User: The target is a UDP-glycosyltransferase from Asteraceae.

Target sequence: MAEHGGRRWRLVLTSTPFQGHMSHMLHLATFLHSKGFSITMAHSDLNRPDPSNHPGLTFLPLRDNLSATTDFAGVSQFLQTLNDNCRPHFQQYLVQIMNSQKEASASEKESIVVIHDNLMFFAGSVADDLGLPSIILRTSSASFFTAINIIPQLLEQGRFPVQGIPTFKFSFRNKSD

Starting minibinder: MFTVLSFYFDEDTNSFYVILEDDDGTIYELPVKVGSGKRMVFNLNEDDEIVDVEIKKRSEIEKEL

Predicted structure:
Amino acid sequence: MAEHGGRRWRLVLTSTPFQGHMSHMLHLATFLHSKGFSITMAHSDLNRPDPSNHPGLTFLPLRDNLSATTDFAGVSQFLQTLNDNCRPHFQQYLVQIMNSQKEASASEKESIVVIHDNLMFFAGSVADDLGLPSIILRTSSASFFTAINIIPQLLEQGRFPVQGIPTFKFSFRNKSD
Amino acid sequence: MFTVLSFYFDEDTNSFYVILEDDDGTIYELPVKVGSGKRMVFNLNEDDEIVDVEIKKRSEIEKEL
Repeated sequence: MAEHGGRRWRLVLTSTPFQGHMSHMLHLATFLHSKGFSITMAHSDLNRPDPSNHPGLTFLPLRDNLSATTDFAGVSQFLQTLNDNCRPHFQQYLVQIMNSQKEASASEKESIVVIHDNLMFFAGSVADDLGLPSIILRTSSASFFTAINIIPQLLEQGRFPVQGIPTFKFSFRNKSD
Repeated sequence: MFTVLSFYFDEDTNSFYVILEDDDGTIYELPVKVGSGKRMVFNLNEDDEIVDVEIKKRSEIEKEL
């Protein structure tokens, strides 16, 4: 496992079971794994990735209590039910791996980041409750989000490194806010 | 477009950082204080490249759903 910023990182990724969203998340997972991150892919049973196509990734099928015969009035009800049902098992998993870090040696310790698409908001909520950092992915297959946020607001929301970094070294941390 | 270079955590400020490089080679350190109610948002294009990064309140993100 590669270290980033002097830490080993486990990225816990989760995506809605829609084919486009799952494909984007798996592409990201594969890329991040190639950069040395440890990856857990938490997924609904409604769309199970084939683990043989993704060696080195850990897969966590979430207990969503849904089946192909479950009827929903619409996509909103489906998404809400999926989020509500996935939350307890996702939280259980995160608590389990956080507890295992208490017994890990320094070389085996992993810091945890939750990464989820914007429709799996239960994952961000659980990360908040547990004090873990999280990242939300918005994909271009939801083109409305792309159009809203393409404006160059990066300069207002992102902060440039303040310390002079000699040549090609990493950027220094920003001061508190 | 942005490339993720690394993550790190500053225990003194309880802040999670993502280190990004843009196409011009400019390096960004984007902090989010854990527990602040804010989230980092990566916006991806059709090729799964990061085209924008935002730091937004969770309440703002939920309103967009």

Advisor: All structures and binding effects discussed here are computed predictions, not laboratory measurements.

User: Does F2R/T26S in the binder weaken its interaction with the target?

Advisor: Yes, it is predicted to weaken it greatly. Neither Phe2 nor Thr26 of the binder has a steady target contact, yet the variant cannot be placed reliably. The contacts don't explain the loss, and the starting design remains the baseline.

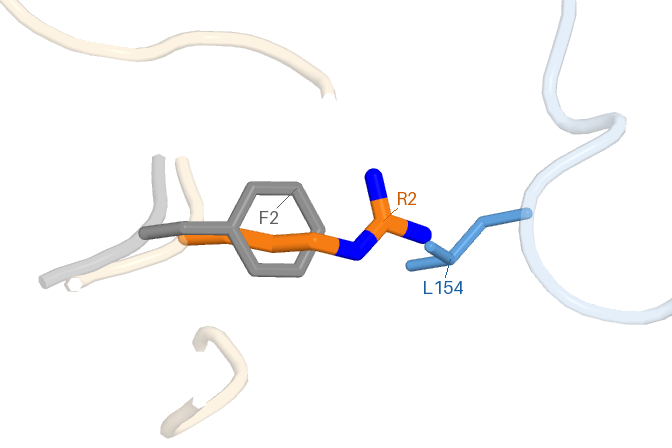
F2R on the baseline's pose, with the old side chain gray, the new one orange and target Leu154 blue. Here and below, any dashes link polar atoms that lie close in one sampled model; the text counts only contacts that most of the models share.

User: Suppose someone swaps in Y17F. Is that an upgrade for binding?

Advisor: No, the prediction is more of a wash. Removing this hydroxyl from the binder's second strand shifts the pose, but neither ring makes lasting contact with the target. The baseline keeps Tyr17.

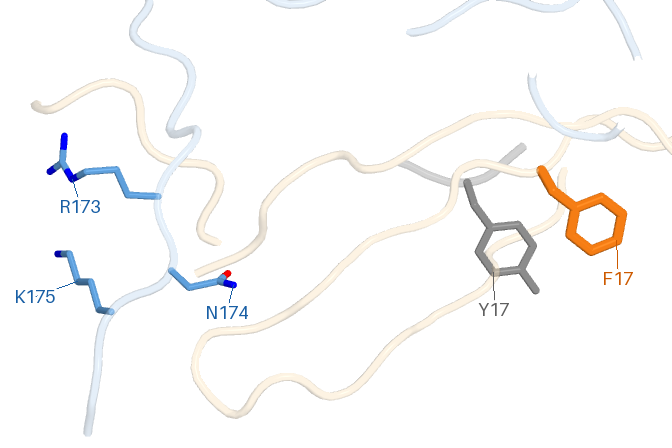
Y17F with target Arg173, Asn174 and Lys175.

User: Would you expect V34N/F42E to loosen the binder's hold?

Advisor: Yes, the modelled hold loosens sharply, so both mutations are dropped. In the baseline, binder Val34 rests against target Gly131 and Pro133. Binder Phe42, on the fourth strand, covers target Ile135 and Leu137 and forms backbone hydrogen bonds with Ile136 and Arg138. The variant has no dependable pose. Polar replacements probably suit these nonpolar surfaces poorly, though either mutation could be responsible.

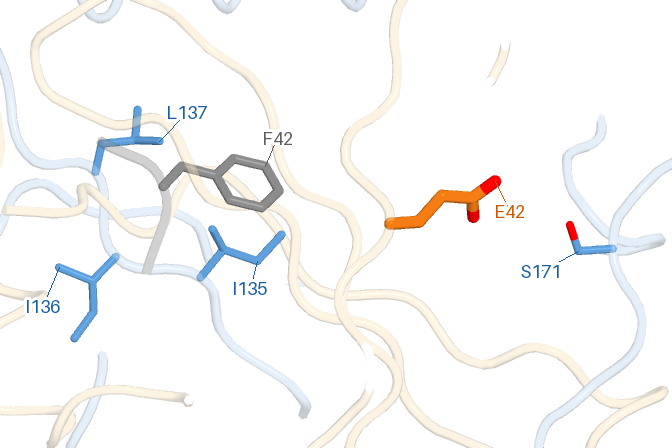
F42E overlaid on the baseline's pose, with target Ile135, Ile136, Leu137 and Ser171.

User: Is binding enhanced by R39E/L44F?

Advisor: No, predicted binding is greatly diminished, and the baseline stands. Binder Arg39 forms a salt bridge with target Asp128, hydrogen-bonds to Ser134 and leans on Ile136. On the same strand, binder Leu44 pairs its backbone with target Arg138 and touches Thr139. The variant's placement is uncertain. Glutamate may repel Asp128, but this step cannot separate that from the added bulk of phenylalanine.

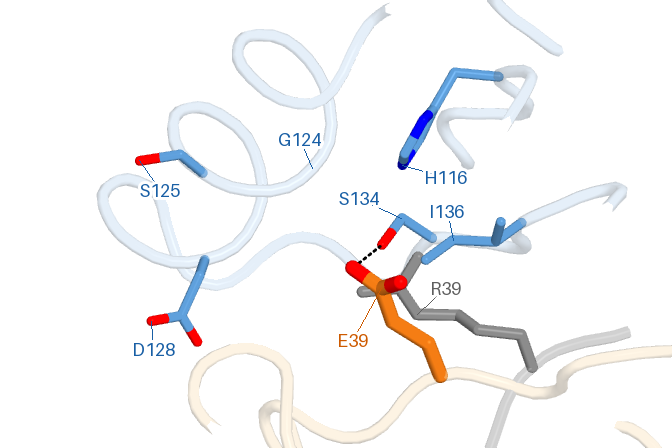
R39E with target Asp128, Ser134, Ile136 and their neighbours.

User: Could you check whether R39L/N43K gives the target a stronger partner than the baseline?

Advisor: It gives a far weaker predicted partner and is not kept. Leucine cannot reproduce binder Arg39's polar bonds to target Asp128 and Ser134. Binder Asn43 only grazes target Arg138, where lysine would bring a like charge nearby. Either could explain why no convincing complex emerges.

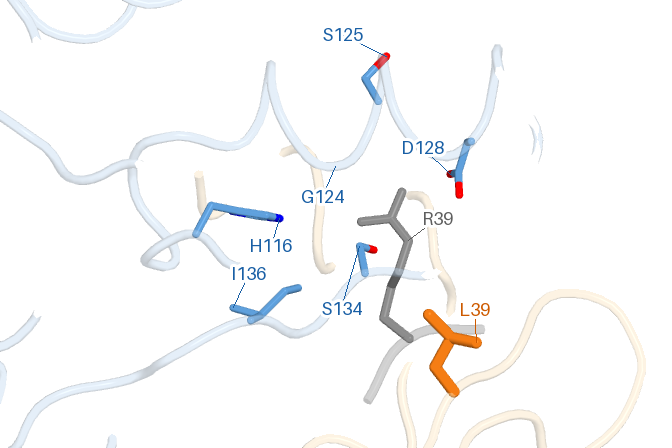
R39L on the baseline's pose, with target Asp128, Ser134 and Ile136.

User: I'm worried D52Y might wreck binding. Should I be?

Advisor: Yes, to a degree: binding is predicted to worsen, so Asp52 stays. Neither residue at this position on the binder's fifth strand steadily engages the target. The pose shifts and binder Val4 gains contact with target Leu32, which leaves the decline unexplained.

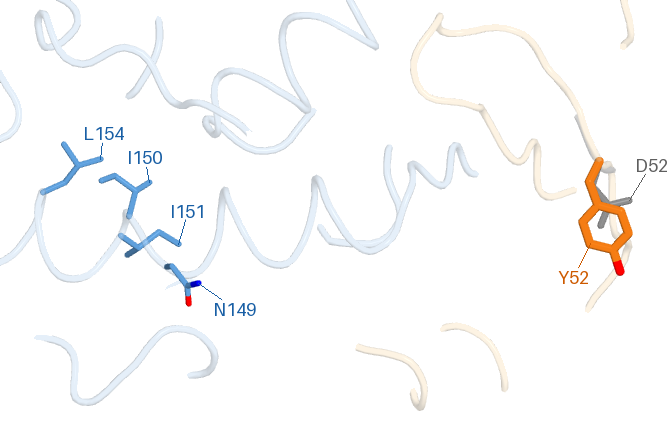
D52Y with target Asn149, Ile150, Ile151 and Leu154.

User: Does V51S weaken the interaction?

Advisor: No, the computed interaction is essentially unaffected. Neither valine nor serine holds a target contact from this fifth-strand site. Binder Val4 and Leu44 pick up packing against target Leu32 and Leu137, respectively, without a net benefit, and the baseline is unchanged.

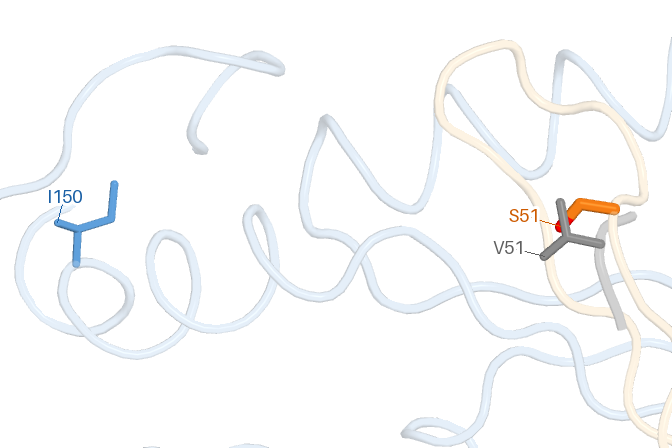
V51S with target Ile150.

User: Would swapping in E29K/L44N be an upgrade?

Advisor: No, it is a large predicted downgrade and is set aside. Binder Glu29 has no regular target partner, whereas Leu44 lies along target Arg138 and Thr139. The variant finds no reliable position. Asparagine can still make backbone bonds, but it is polar and less inclined to form strands, which may unsettle that pairing. The charge reversal could also contribute.

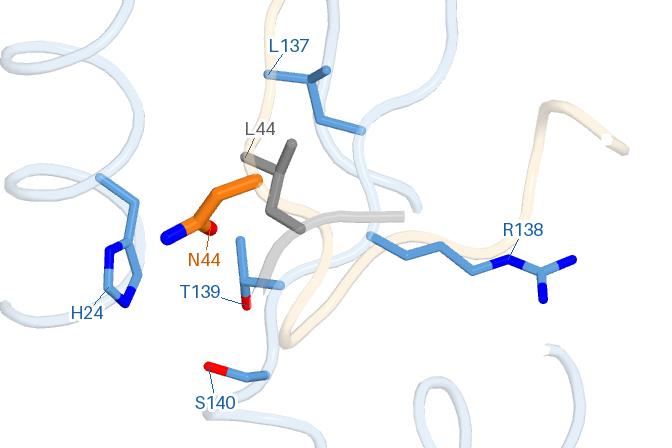
L44N on the baseline's pose, with target His24, Leu137, Arg138 and Thr139.

User: Would you expect R39K to loosen the hold?

Advisor: No, the predicted hold is about the same. Although the pose shifts, binder Lys39 preserves arginine's contacts with target Asp128, Ser134 and Ile136, and adds a hydrogen bond to the Gly124 backbone. Another long, positive side chain apparently does the same job. The baseline retains Arg39.

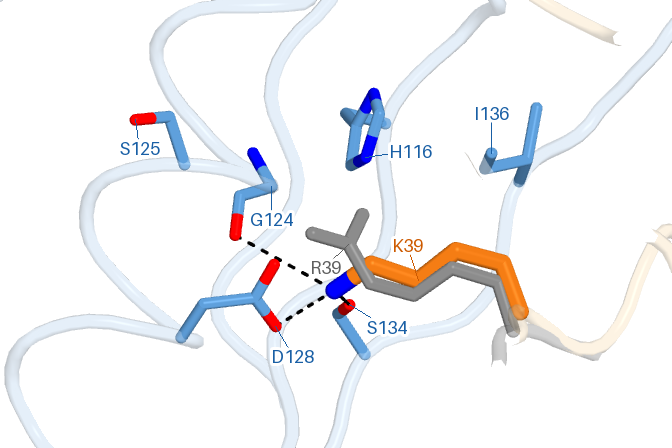
R39K with target Gly124, Asp128, Ser134 and Ile136.

User: Is binding enhanced by the N43R/L44Y variant?

Advisor: No, modelled binding falls steeply, so neither mutation carries forward. Binder Asn43 and Leu44 both sit by target Arg138, and with both replaced, the binding mode is unclear. Charge repulsion from the new arginine and crowding by tyrosine are each plausible.

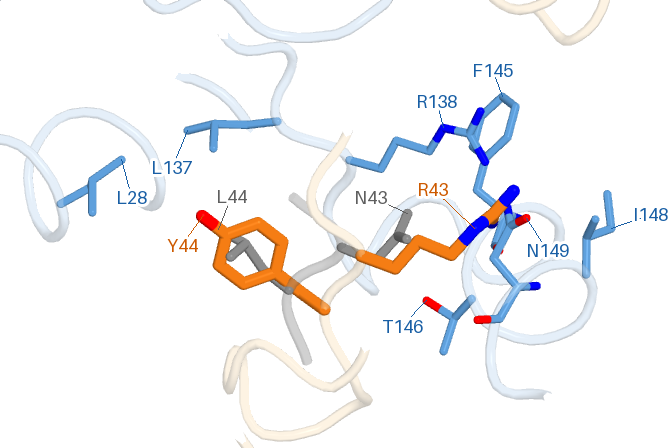
N43R/L44Y on the baseline's pose, with target residues including Leu28, Leu137, Arg138 and Phe145.

User: Could you check whether V18I/Y28V makes a stronger partner?

Advisor: It is predicted to make a much weaker one, leaving the baseline in place. Binder Val18 just brushes target Ile135, and binder Tyr28 has no persistent contact. The variant cannot be positioned with confidence. The binder's own packing might suffer, but the contacts offer no clear cause.

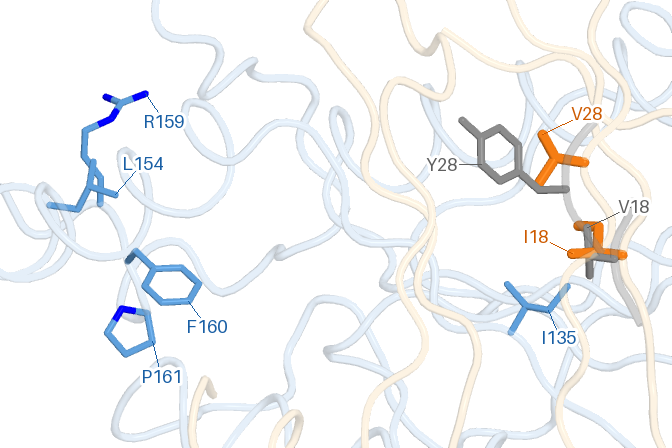
V18I/Y28V with target Ile135, Leu154, Arg159, Phe160 and Pro161.

User: Should I worry that R39H might wreck binding?

Advisor: No, it seems to leave predicted binding alone. Binder His39 hydrogen-bonds to target Asp128 and Ser134, giving up arginine's salt bridge and Ile136 packing. The pose shifts, and binder Leu44, Arg58 and Glu62 gain contact with target Leu137, Gly124 and Phe121, respectively. Hydrogen bonding may be enough here, or those gains may compensate. Arg39 stays in the baseline.

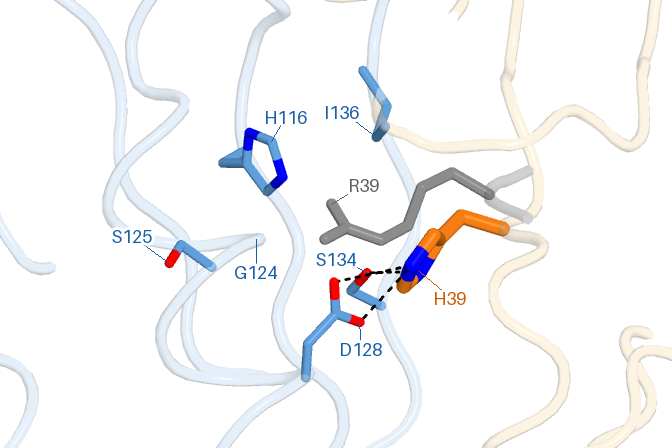
R39H with target Gly124, Asp128, Ser134 and Ile136.

User: Does F16L/L44Y weaken the interaction?

Advisor: Yes, severely in the prediction, and the pair is discarded. Binder Phe16, on the second strand, sits against a hydrophobic patch of target Trp9, Val113, Pro133 and Ile135, which leucine may cover less well. The variant has no trustworthy pose, but L44Y also appears in an earlier losing step, so F16L cannot be singled out.

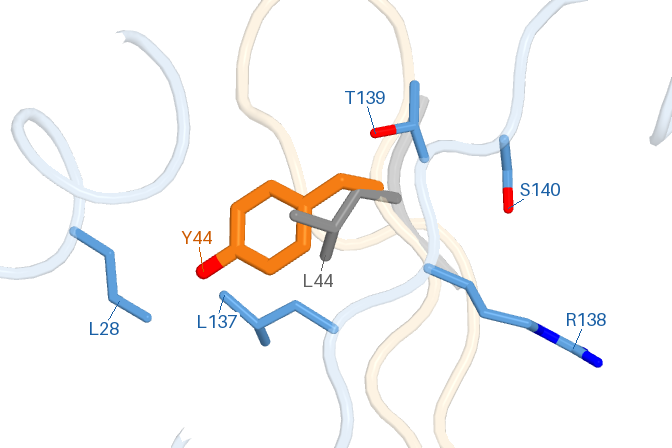
L44Y with target Leu28, Leu137, Arg138, Thr139 and Ser140.

User: Suppose P31L goes in. Is that an upgrade?

Advisor: No, it is a major computed downgrade, so Pro31 remains. This proline on the binder's third strand has no stable target contact, yet leucine leaves the complex poorly defined. Proline restricts the backbone and may help shape the binder, though the contacts cannot show that.

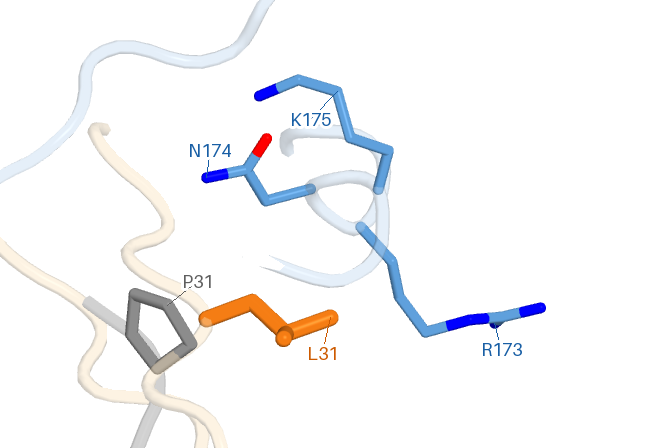
P31L on the baseline's pose, with target Arg173, Asn174 and Lys175.

User: Would you expect Y17N to loosen the hold?

Advisor: No, it tightens the predicted hold and becomes the new baseline. Like tyrosine, binder Asn17 makes no steady target contact. The gains appear on the binder's first strand: Thr3 meets target Phe31, Val4 meets target Leu32, and Ser6 hydrogen-bonds to target His4. Since Y17F makes little difference, trading the ring for a small polar group may help indirectly, perhaps by letting that strand settle.

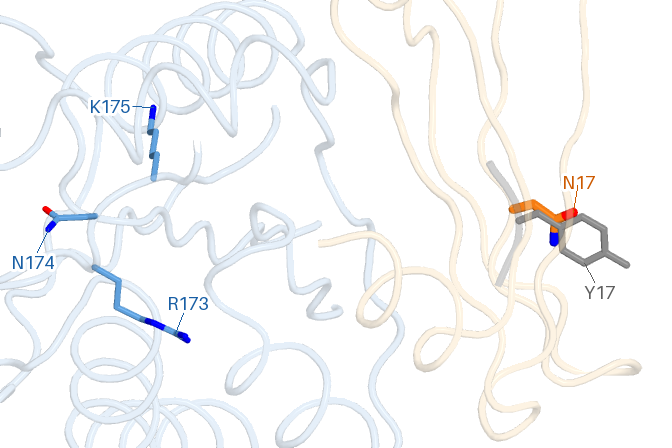
Y17N with target Arg173, Asn174 and Lys175.

User: Is binding enhanced by adding D48G/R58K to that baseline?

Advisor: Yes, predicted binding is enhanced, and both mutations are kept. In a binder loop, Asp48 packs against and hydrogen-bonds to target His24 and His27, while Gly48 only skims His24. On the binder's helix, Lys58 keeps arginine's salt bridge to target Asp128 but loses its packing against Gly124 and Ser125.

Elsewhere, binder Glu46 gains a backbone hydrogen bond to target His24, and binder Val41 and Leu44 gain packing against target Ile136 and Leu137, respectively. Binder Phe7 loses contact with target Ile135, as does binder Glu62 with target Phe121. Glycine's flexibility may help the nearby strand seat itself, but neither mutation is tested alone.

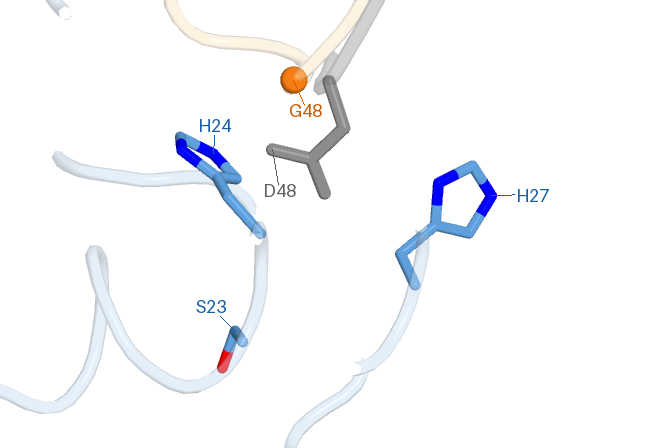
D48G with target Ser23, His24 and His27.

User: Which design is best overall?

Advisor: The one carrying Y17N/D48G/R58K, which is predicted to bind far better than the start and has a confidently modelled interface.

Final sequence: MFTVLSFYFDEDTNSFNVILEDDDGTIYELPVKVGSGKRMVFNLNEDGEIVDVEIKKKSEIEKEL

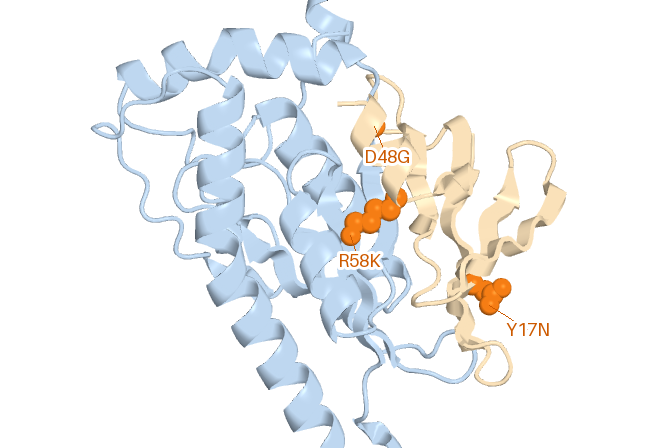
The whole final complex, with the target pale blue, the binder pale orange and side chains that differ from the start as orange spheres.

User: What does this target want from a binder?

Advisor: The predictions favor a strand whose backbone, at binder Met40, Phe42 and Leu44, pairs with target Ile136 and Arg138. Hydrophobic side chains surround it: binder Phe42 covers target Ile135 and Leu137, binder Phe7 and Phe16 share the patch around target Trp9 and Val113, and binder Val34 meets target Pro133.

Beside target Asp128, they favor a positive or hydrogen-bond-donating residue at binder position 39, where arginine, lysine and histidine fare alike, with Lys58 supplying another salt bridge. Binder Glu11 and Glu64 complement target Arg7 and Arg138. The predictions also favor asparagine over an aromatic ring at binder position 17, and Gly48 together with Lys58.

They disfavor D52Y and P31L, although neither original residue steadily touches the target. Variants that replace binder Leu44, shrink Phe16, make Val34 and Phe42 polar, or put glutamate or leucine at position 39 also fare badly, though each of those warnings rests on paired mutations.